The surface this binder covers is a set of helices on an ACT domain-containing protein from Moraxella sp. VT-16-12, where aliphatic side chains lie among polar and charged ones. The binder is a minibinder of 67 residues. Every structure and binding effect described here is a computational prediction, with no experimental measurement behind it.

Target sequence: MMPISDLPTLISSMNPVLNDGVYYFATLTKNIPPTDIIASIYEQEGLSVVISEQTAKQHNLATQFKSAWITLNAHSDLSAIGLTATFAKALSDVGISCNVVAGNHHDHIFVPFDKKELAIQTLLALQQSANSSKHLV

Starting binder sequence: SVPVEKENLRQMIEAARRGNPGRLSKDDEAVLDRLEAAIERAPGKEELMVPREDFAHLGRILAAGAQ

Co-folded model of the target and the binder:
Amino acid sequence: MMPISDLPTLISSMNPVLNDGVYYFATLTKNIPPTDIIASIYEQEGLSVVISEQTAKQHNLATQFKSAWITLNAHSDLSAIGLTATFAKALSDVGISCNVVAGNHHDHIFVPFDKKELAIQTLLALQQSANSSKHLV
Amino acid sequence: SVPVEKENLRQMIEAARRGNPGRLSKDDEAVLDRLEAAIERAPGKEELMVPREDFAHLGRILAAGAQ
Repeated sequence: MMPISDLPTLISSMNPVLNDGVYYFATLTKNIPPTDIIASIYEQEGLSVVISEQTAKQHNLATQFKSAWITLNAHSDLSAIGLTATFAKALSDVGISCNVVAGNHHDHIFVPFDKKELAIQTLLALQQSANSSKHLV
Repeated sequence: SVPVEKENLRQMIEAARRGNPGRLSKDDEAVLDRLEAAIERAPGKEELMVPREDFAHLGRILAAGAQ
């Protein structure tokens, strides 16, 4: 079992998975259970979070950017060069905003909810392109 | 084969052409033309079953804009 570090291998093993549900970005204005926070980063304006629609409603939080959550199931390589650029460009080319959150184990992508199917199909096509180059001679 | 929503396929084809002006090979053009023709021949369907090789080829064209 080898680390995945070269770009074609990273692309061919992305294994994107569309998570169920609706997600939002918000600035946290009250304490909520840490397990309800999908992602967070401190900004000058406060703690920016990604949360589920259920969490937003339960805590009456102001939200923006109705999104779908895609996880790249391949193990994250924080030193990798080119993977993020490659999938972000492909999504941009089909008109999809790409909001990336790097996890210690996986990359995560938040896209407009109404474009979730186009997003996942674009990523799957990209993944297949790296696999098929080994099979198409 | 890969199931692809017809409207999504149309948008991917448009992006592939827009992202690669003057840089599409004859093989690239043939695949895109074939996929467009398949869309036109299925006016009542929401999805098309796209050959895996064509889907992968479309992905390669989309990826080329990152180079």

At the outset, the binder's first strand places Val4 against target Gln121 and Glu5 beside target Glu117. From its first helix, Asn8, Gln11 and Met12 gather around target Leu118, with Asn8 also hydrogen-bonding to Gln121, while Ala15 and Arg18 meet target Asp93. Its third helix brings Phe55, Ala56, Arg60 and Ala66 to the surface. Each candidate is built on the best design so far, called the template, and is compared with it.

The first candidate carries p.Asp33Arg, a charge reversal in the binder's second helix, where Asp33 has no lasting contact with the target. Predicted binding is preserved. Arg33 makes no lasting contact either, so its charge probably lies too far away to matter. The template stays.

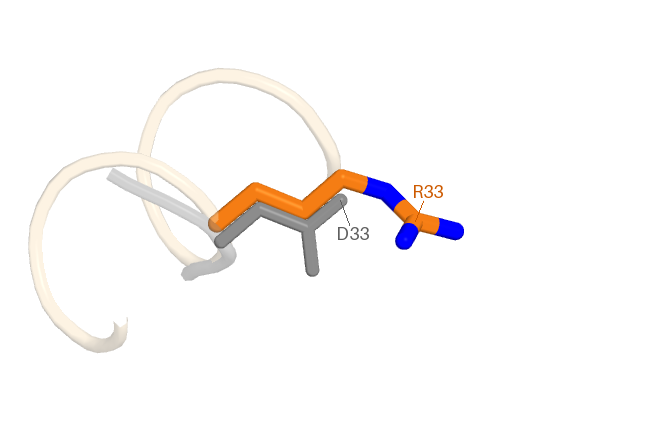
The site of p.Asp33Arg, with the old side chain gray and the new one orange; target residues, blue in close-ups, are too distant to be drawn here. Here and below, any dashes link polar atoms that lie close in one sampled model; the text follows the consensus of the predictions, so the two can differ.

Next comes p.Ala56Leu/p.Leu62Tyr, both in the third helix. Ala56 rests against target Gln128, and Leu62 only grazes target Asp93 and Thr122. The predicted call is that the pair reduces binding. The model cannot place this candidate reliably, so its contacts are unknown. Both side chains grow and may crowd the helix off the target, but neither can be blamed alone.

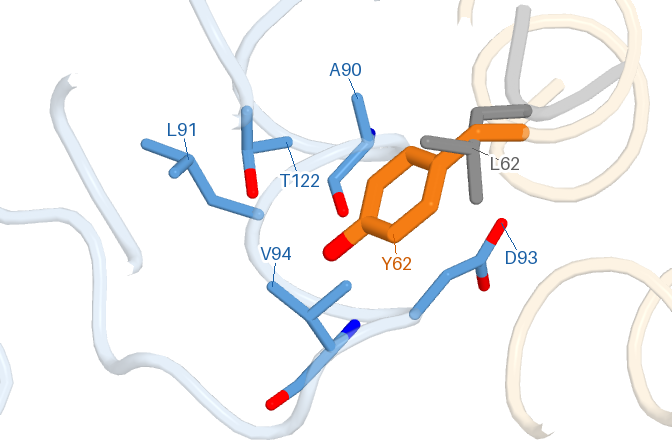
The p.Leu62Tyr change, laid onto the template's pose, with target Ala90, Leu91, Asp93, Val94 and Thr122.

In the same helix, p.Phe55Met replaces a ring that lies against target Leu124, Ala125 and Gln128. Grafting it onto the template is predicted to loosen the binder's grip. No dependable pose emerges. Methionine is hydrophobic too, but a flexible chain probably covers this patch less well than a broad, rigid ring.

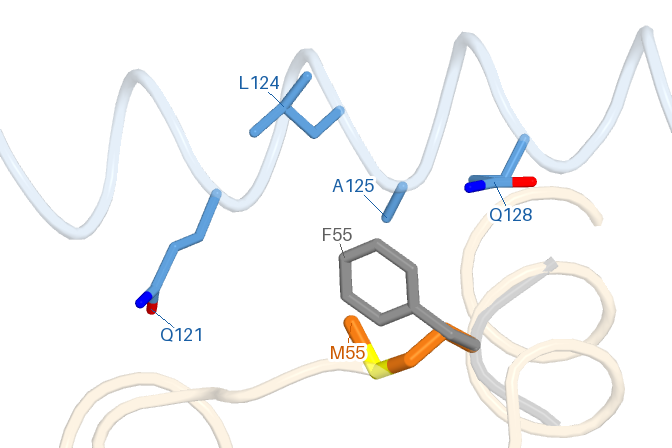
The p.Phe55Met change with target Gln121, Leu124, Ala125 and Gln128.

The change p.Lys26Ala removes a positive charge from the second helix, where Lys26 has no steady partner on the target. The bottom line from the model is that binding is unaffected. Ala26 also stays clear, consistent with this helix lying outside the interface. The template remains the starting design.

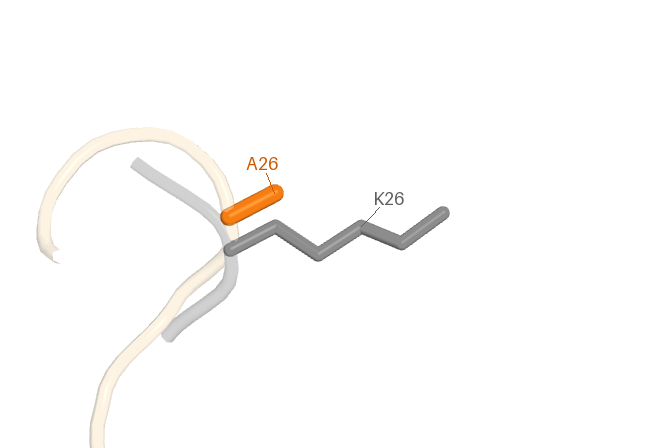
The site of p.Lys26Ala, with no target residue near enough to be drawn.

The candidate p.Gln11Arg/p.Met49Glu alters the first helix, where Gln11 leans on target Leu118, and the second strand, where Met49 has no lasting target contact. Per the model, binding moves upward relative to the template. Arg11 still leans on Leu118, and Glu49 stays away from the target, so the contacts do not explain the gain. Arginine's long aliphatic stem could suit a leucine neighbor, but neither change is tested alone. Both enter the template.

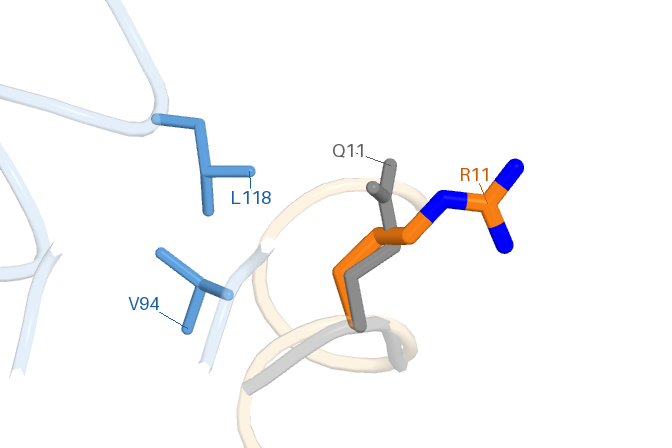
The p.Gln11Arg change with target Val94 and Leu118.

In the first strand, p.Val4Leu lengthens a side chain that sits against target Gln121. Relative to the template, the predicted interaction becomes stronger. Leu4 keeps the same partner, and elsewhere binder Arg60 gains a hydrogen bond to target Ser132. Leucine's extra reach may let it cover more of the glutamine's nonpolar stem. This change is carried forward.

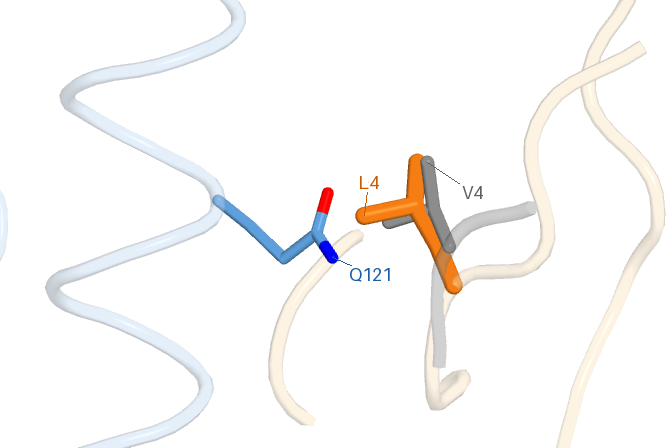
The p.Val4Leu change with target Gln121.

With p.Phe55Gly, the side chain lying on target Leu124, Ala125 and Gln128 is removed altogether. Predicted binding is severely impaired. The model finds no trustworthy placement for the binder. Glycine offers nothing to cover the patch and also tends to destabilize helices, which may be why it costs more than methionine does.

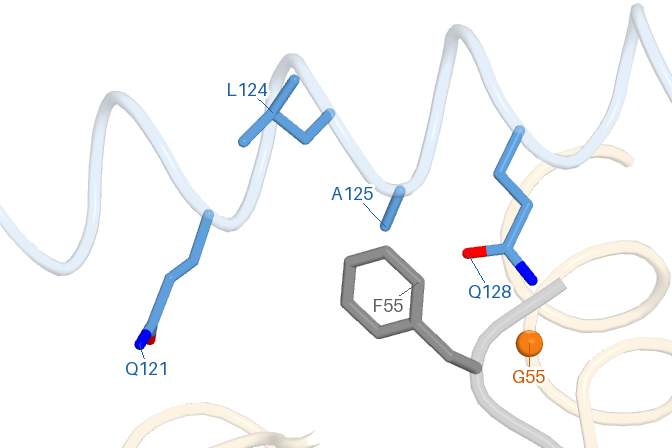
The p.Phe55Gly change with target Gln121, Leu124, Ala125 and Gln128.

The candidate p.Ala56Val/p.Ala66Val enlarges two alanines in the third helix. Ala56 contacts target Gln128, and Ala66 contacts target Lys89 and Ala90. The prediction is that the pair reduces binding. Val66 keeps its partners and adds target Thr86, but Val56 merely brushes target Gln128, Ser129 and Ser132, and binder Arg60 loses its hydrogen bond to Ser132. Valine branches close to the backbone and suits helices less well than alanine, so either change might unseat this one.

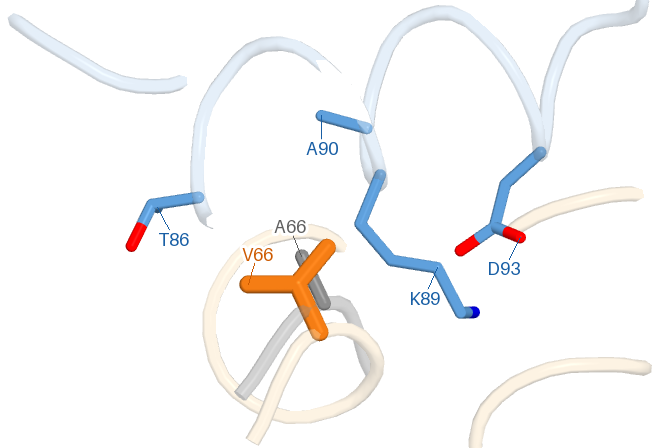
The p.Ala66Val change with target Thr86, Lys89, Ala90 and Asp93.

Also in the third helix, p.Ala63Leu extends a residue that only just reaches target Leu126 and Ser129. Grafted onto the template, it is predicted to tighten the grip greatly. Leu63 settles against target Ile11 and Leu126. It probably fills a hydrophobic space that alanine leaves open, shielding these side chains from water. A marginal contact can signal room to grow when the neighbors are nonpolar. Leu63 joins the template.

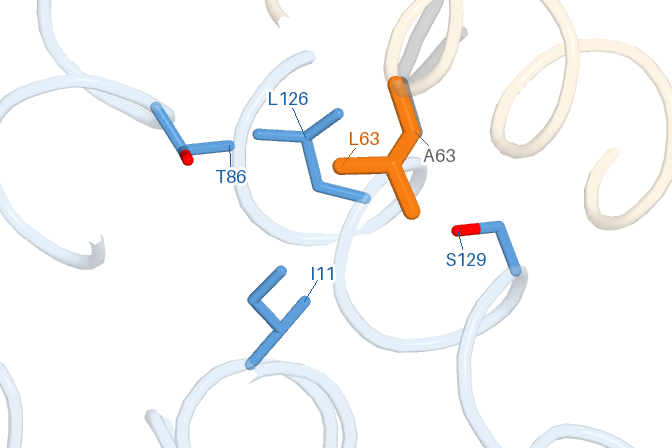
The p.Ala63Leu change with target Ile11, Thr86, Leu126 and Ser129.

The pair p.Leu4Glu/p.Leu62Ile follows. Leu4 lies against target Gln121, while Leu62 in this template skims target Ala125 and Leu126. The computed bottom line is poorer binding. Glu4 now sits against target Glu117 instead of Gln121, and Ile62 makes only faint contact with target Ala90 and Leu126. Trading nonpolar packing for an approach between like charges is a plausible cause, though the isoleucine may contribute.

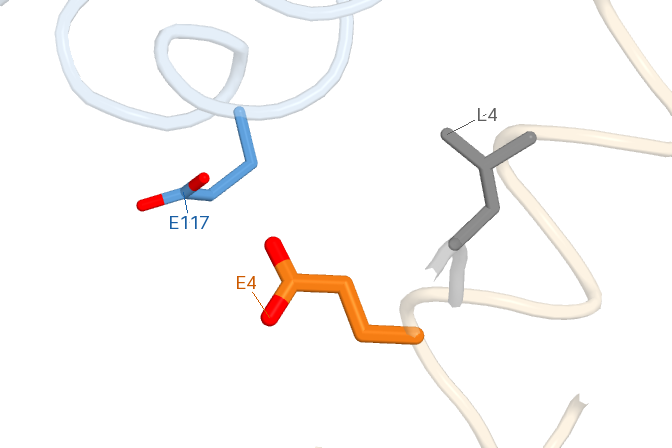
The p.Leu4Glu change with target Glu117, the template laid onto the candidate's pose.

The change p.Leu4Asn alters that same contact with target Gln121 on its own. Per the model, binding moves sharply downward. Asn4 holds no steady contact with the target. Asparagine resembles leucine in shape but is polar and prefers water, which suggests that nonpolar surface is what valine and leucine supply here. Leu4 stays.

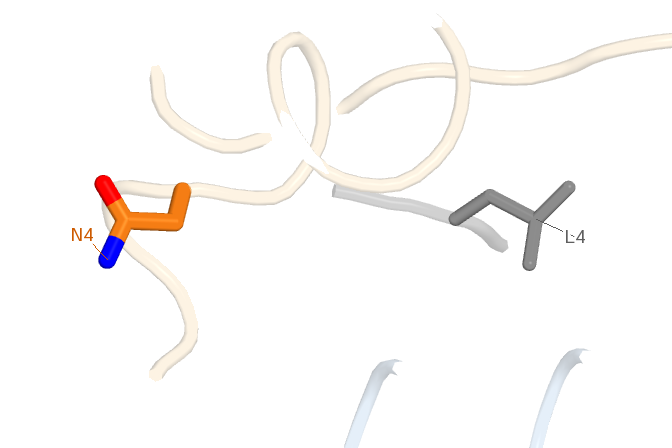
The site of p.Leu4Asn, the template laid onto the candidate's pose, with no target residue near enough to be drawn.

Next door, p.Glu5His replaces an acid that lightly touches target Glu117 and Gln121. The predicted interaction is neither clearly stronger nor weaker than the template's. His5 rests against Glu117. Removing a negative charge beside another might seem helpful, but Glu5 is already marginal in this template, so there may be little repulsion to relieve. The change is not kept.

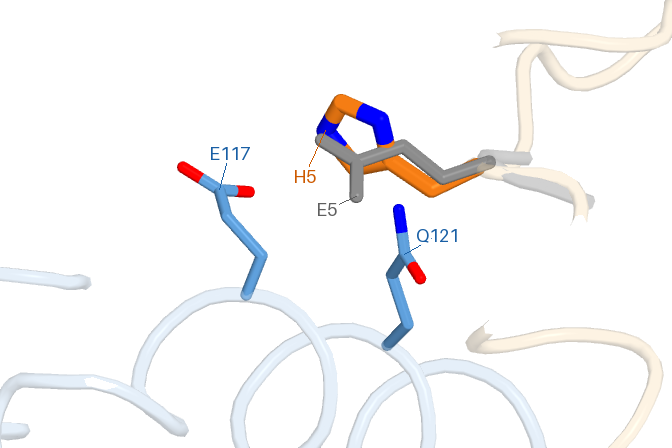
The p.Glu5His change with target Glu117 and Gln121.

The candidate p.Phe55Ile puts a branched aliphatic side chain in place of the ring spanning target Leu124, Ala125 and Gln128. Binding is predicted to be impaired. Ile55 retains only Ala125. Taken with methionine and glycine, this suggests that hydrophobicity is not enough, and that the position needs the reach and flat face of phenylalanine.

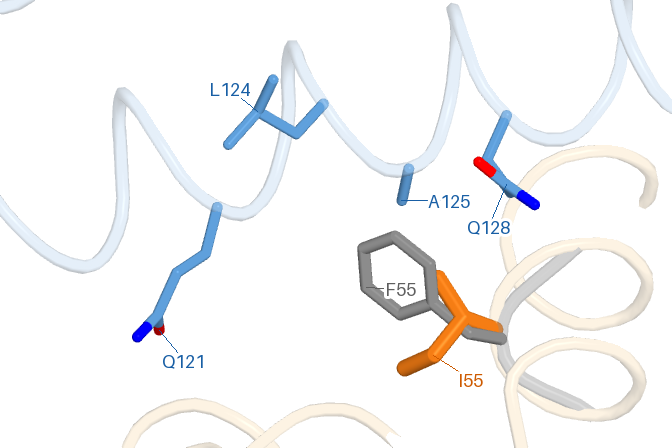
The p.Phe55Ile change with target Gln121, Leu124, Ala125 and Gln128.

In the first helix, p.Ala15Tyr introduces a large aromatic where a methyl group meets target Asp93 and Val94. The predicted call is a steep reduction in binding. Tyr15 touches the same residues, so the contacts alone do not explain the loss. Alanine probably fits snugly already, leaving the ring to strain the interface without finding new partners.

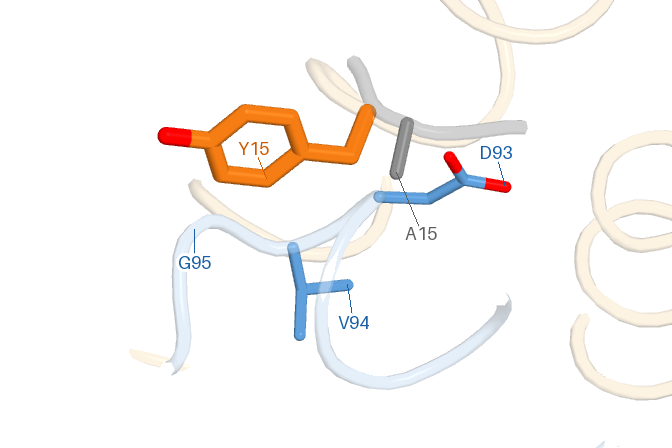
The p.Ala15Tyr change with target Asp93, Val94 and Gly95.

Near the binder's C-terminus, p.Ala66Asp puts an acid where alanine nestles against target Lys89 and Ala90. Grafting it onto the template loosens the predicted grip. Asp66 gives up Ala90 and only grazes Lys89. A nearby lysine does not guarantee a salt bridge, and this spot seems better served by close nonpolar contact.

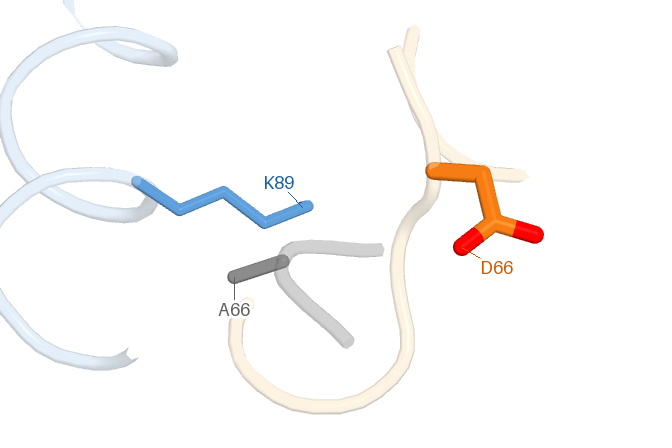
The p.Ala66Asp change with target Lys89, the template laid onto the candidate's pose.

The neighboring change, p.Gly65Ala, adds a methyl group to a third-helix residue whose backbone hydrogen-bonds to target Lys89. In the model, the bottom line is essentially unaffected binding. Ala65 brushes Lys89 and target Asp93, without that hydrogen bond. The bond may be worth little, or alanine's preference for helices may offset its loss. The template keeps Gly65.

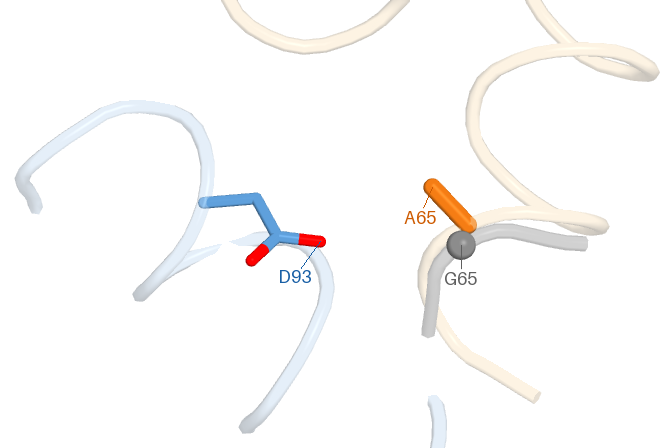
The p.Gly65Ala change with target Asp93.

The candidate p.Leu63Lys/p.Gly65Ile alters both the leucine seated on target Ile11 and Leu126 and the glycine bonded to target Lys89. Relative to the template, the predicted interaction is far weaker. Lys63 still reaches Ile11 and Leu126, while Ile65 loses the hydrogen bond and only skirts Lys89 and target Asp93. Burying a charge among hydrophobic residues is a likely cost, especially as alanine at position 65 loses the same bond harmlessly. Isoleucine is bulkier, however, and may share the blame.

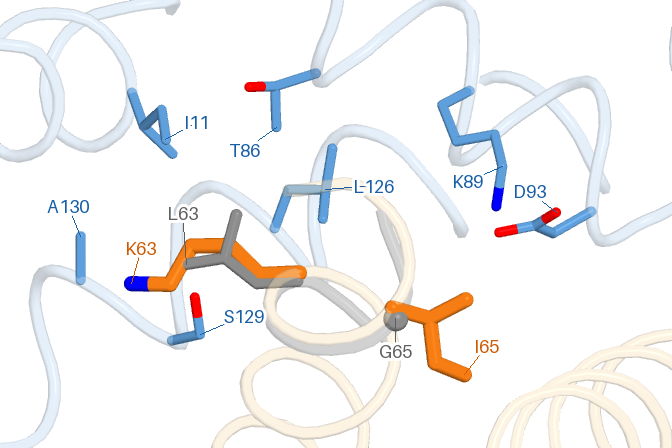
The p.Leu63Lys/p.Gly65Ile changes with target Ile11, Thr86, Lys89, Asp93, Leu126, Ser129 and Ala130.

The best design overall is therefore p.Val4Leu/p.Gln11Arg/p.Met49Glu/p.Ala63Leu. It is predicted to bind far better than the starting design, and its interface is modelled with confidence.

Final binder sequence: SVPLEKENLRRMIEAARRGNPGRLSKDDEAVLDRLEAAIERAPGKEELEVPREDFAHLGRILLAGAQ

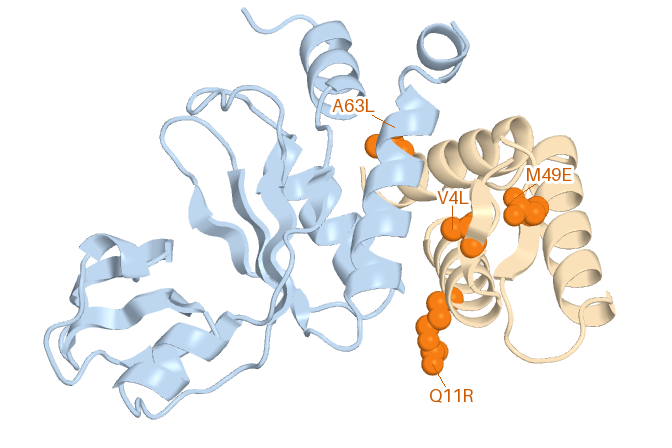
The whole final complex, with the target pale blue, the binder pale orange and the side chains that differ from the start as orange spheres.

On this target, the predictions favor nonpolar side chains sized to each site. The binder's main supports are Leu63 on target Ile11 and Leu126, the ring of Phe55 across target Leu124, Ala125 and Gln128, and Leu4 against target Gln121. Binder Asn8, Arg11 and Met12 surround target Leu118, although the evidence for Arg11 is shared with Glu49. Hydrogen bonds from Asn8 to target Gln121 and from Arg18 to the backbone of target Asp93 appear in both the starting and final designs, but their worth is untested.

Small residues are favored where the fit is already close: alanine at binder positions 15 and 66, glycine or alanine at 65, and probably alanine at 56, which is varied only in pairs. The predictions argue against a bulky ring at 15, a smaller or nonaromatic residue at 55, a polar residue at 4, an acid at 66 and, less certainly, a charge at 63. The changes tried at binder positions 5, 26 and 33, at or beyond the edge of the interface, make little predicted difference.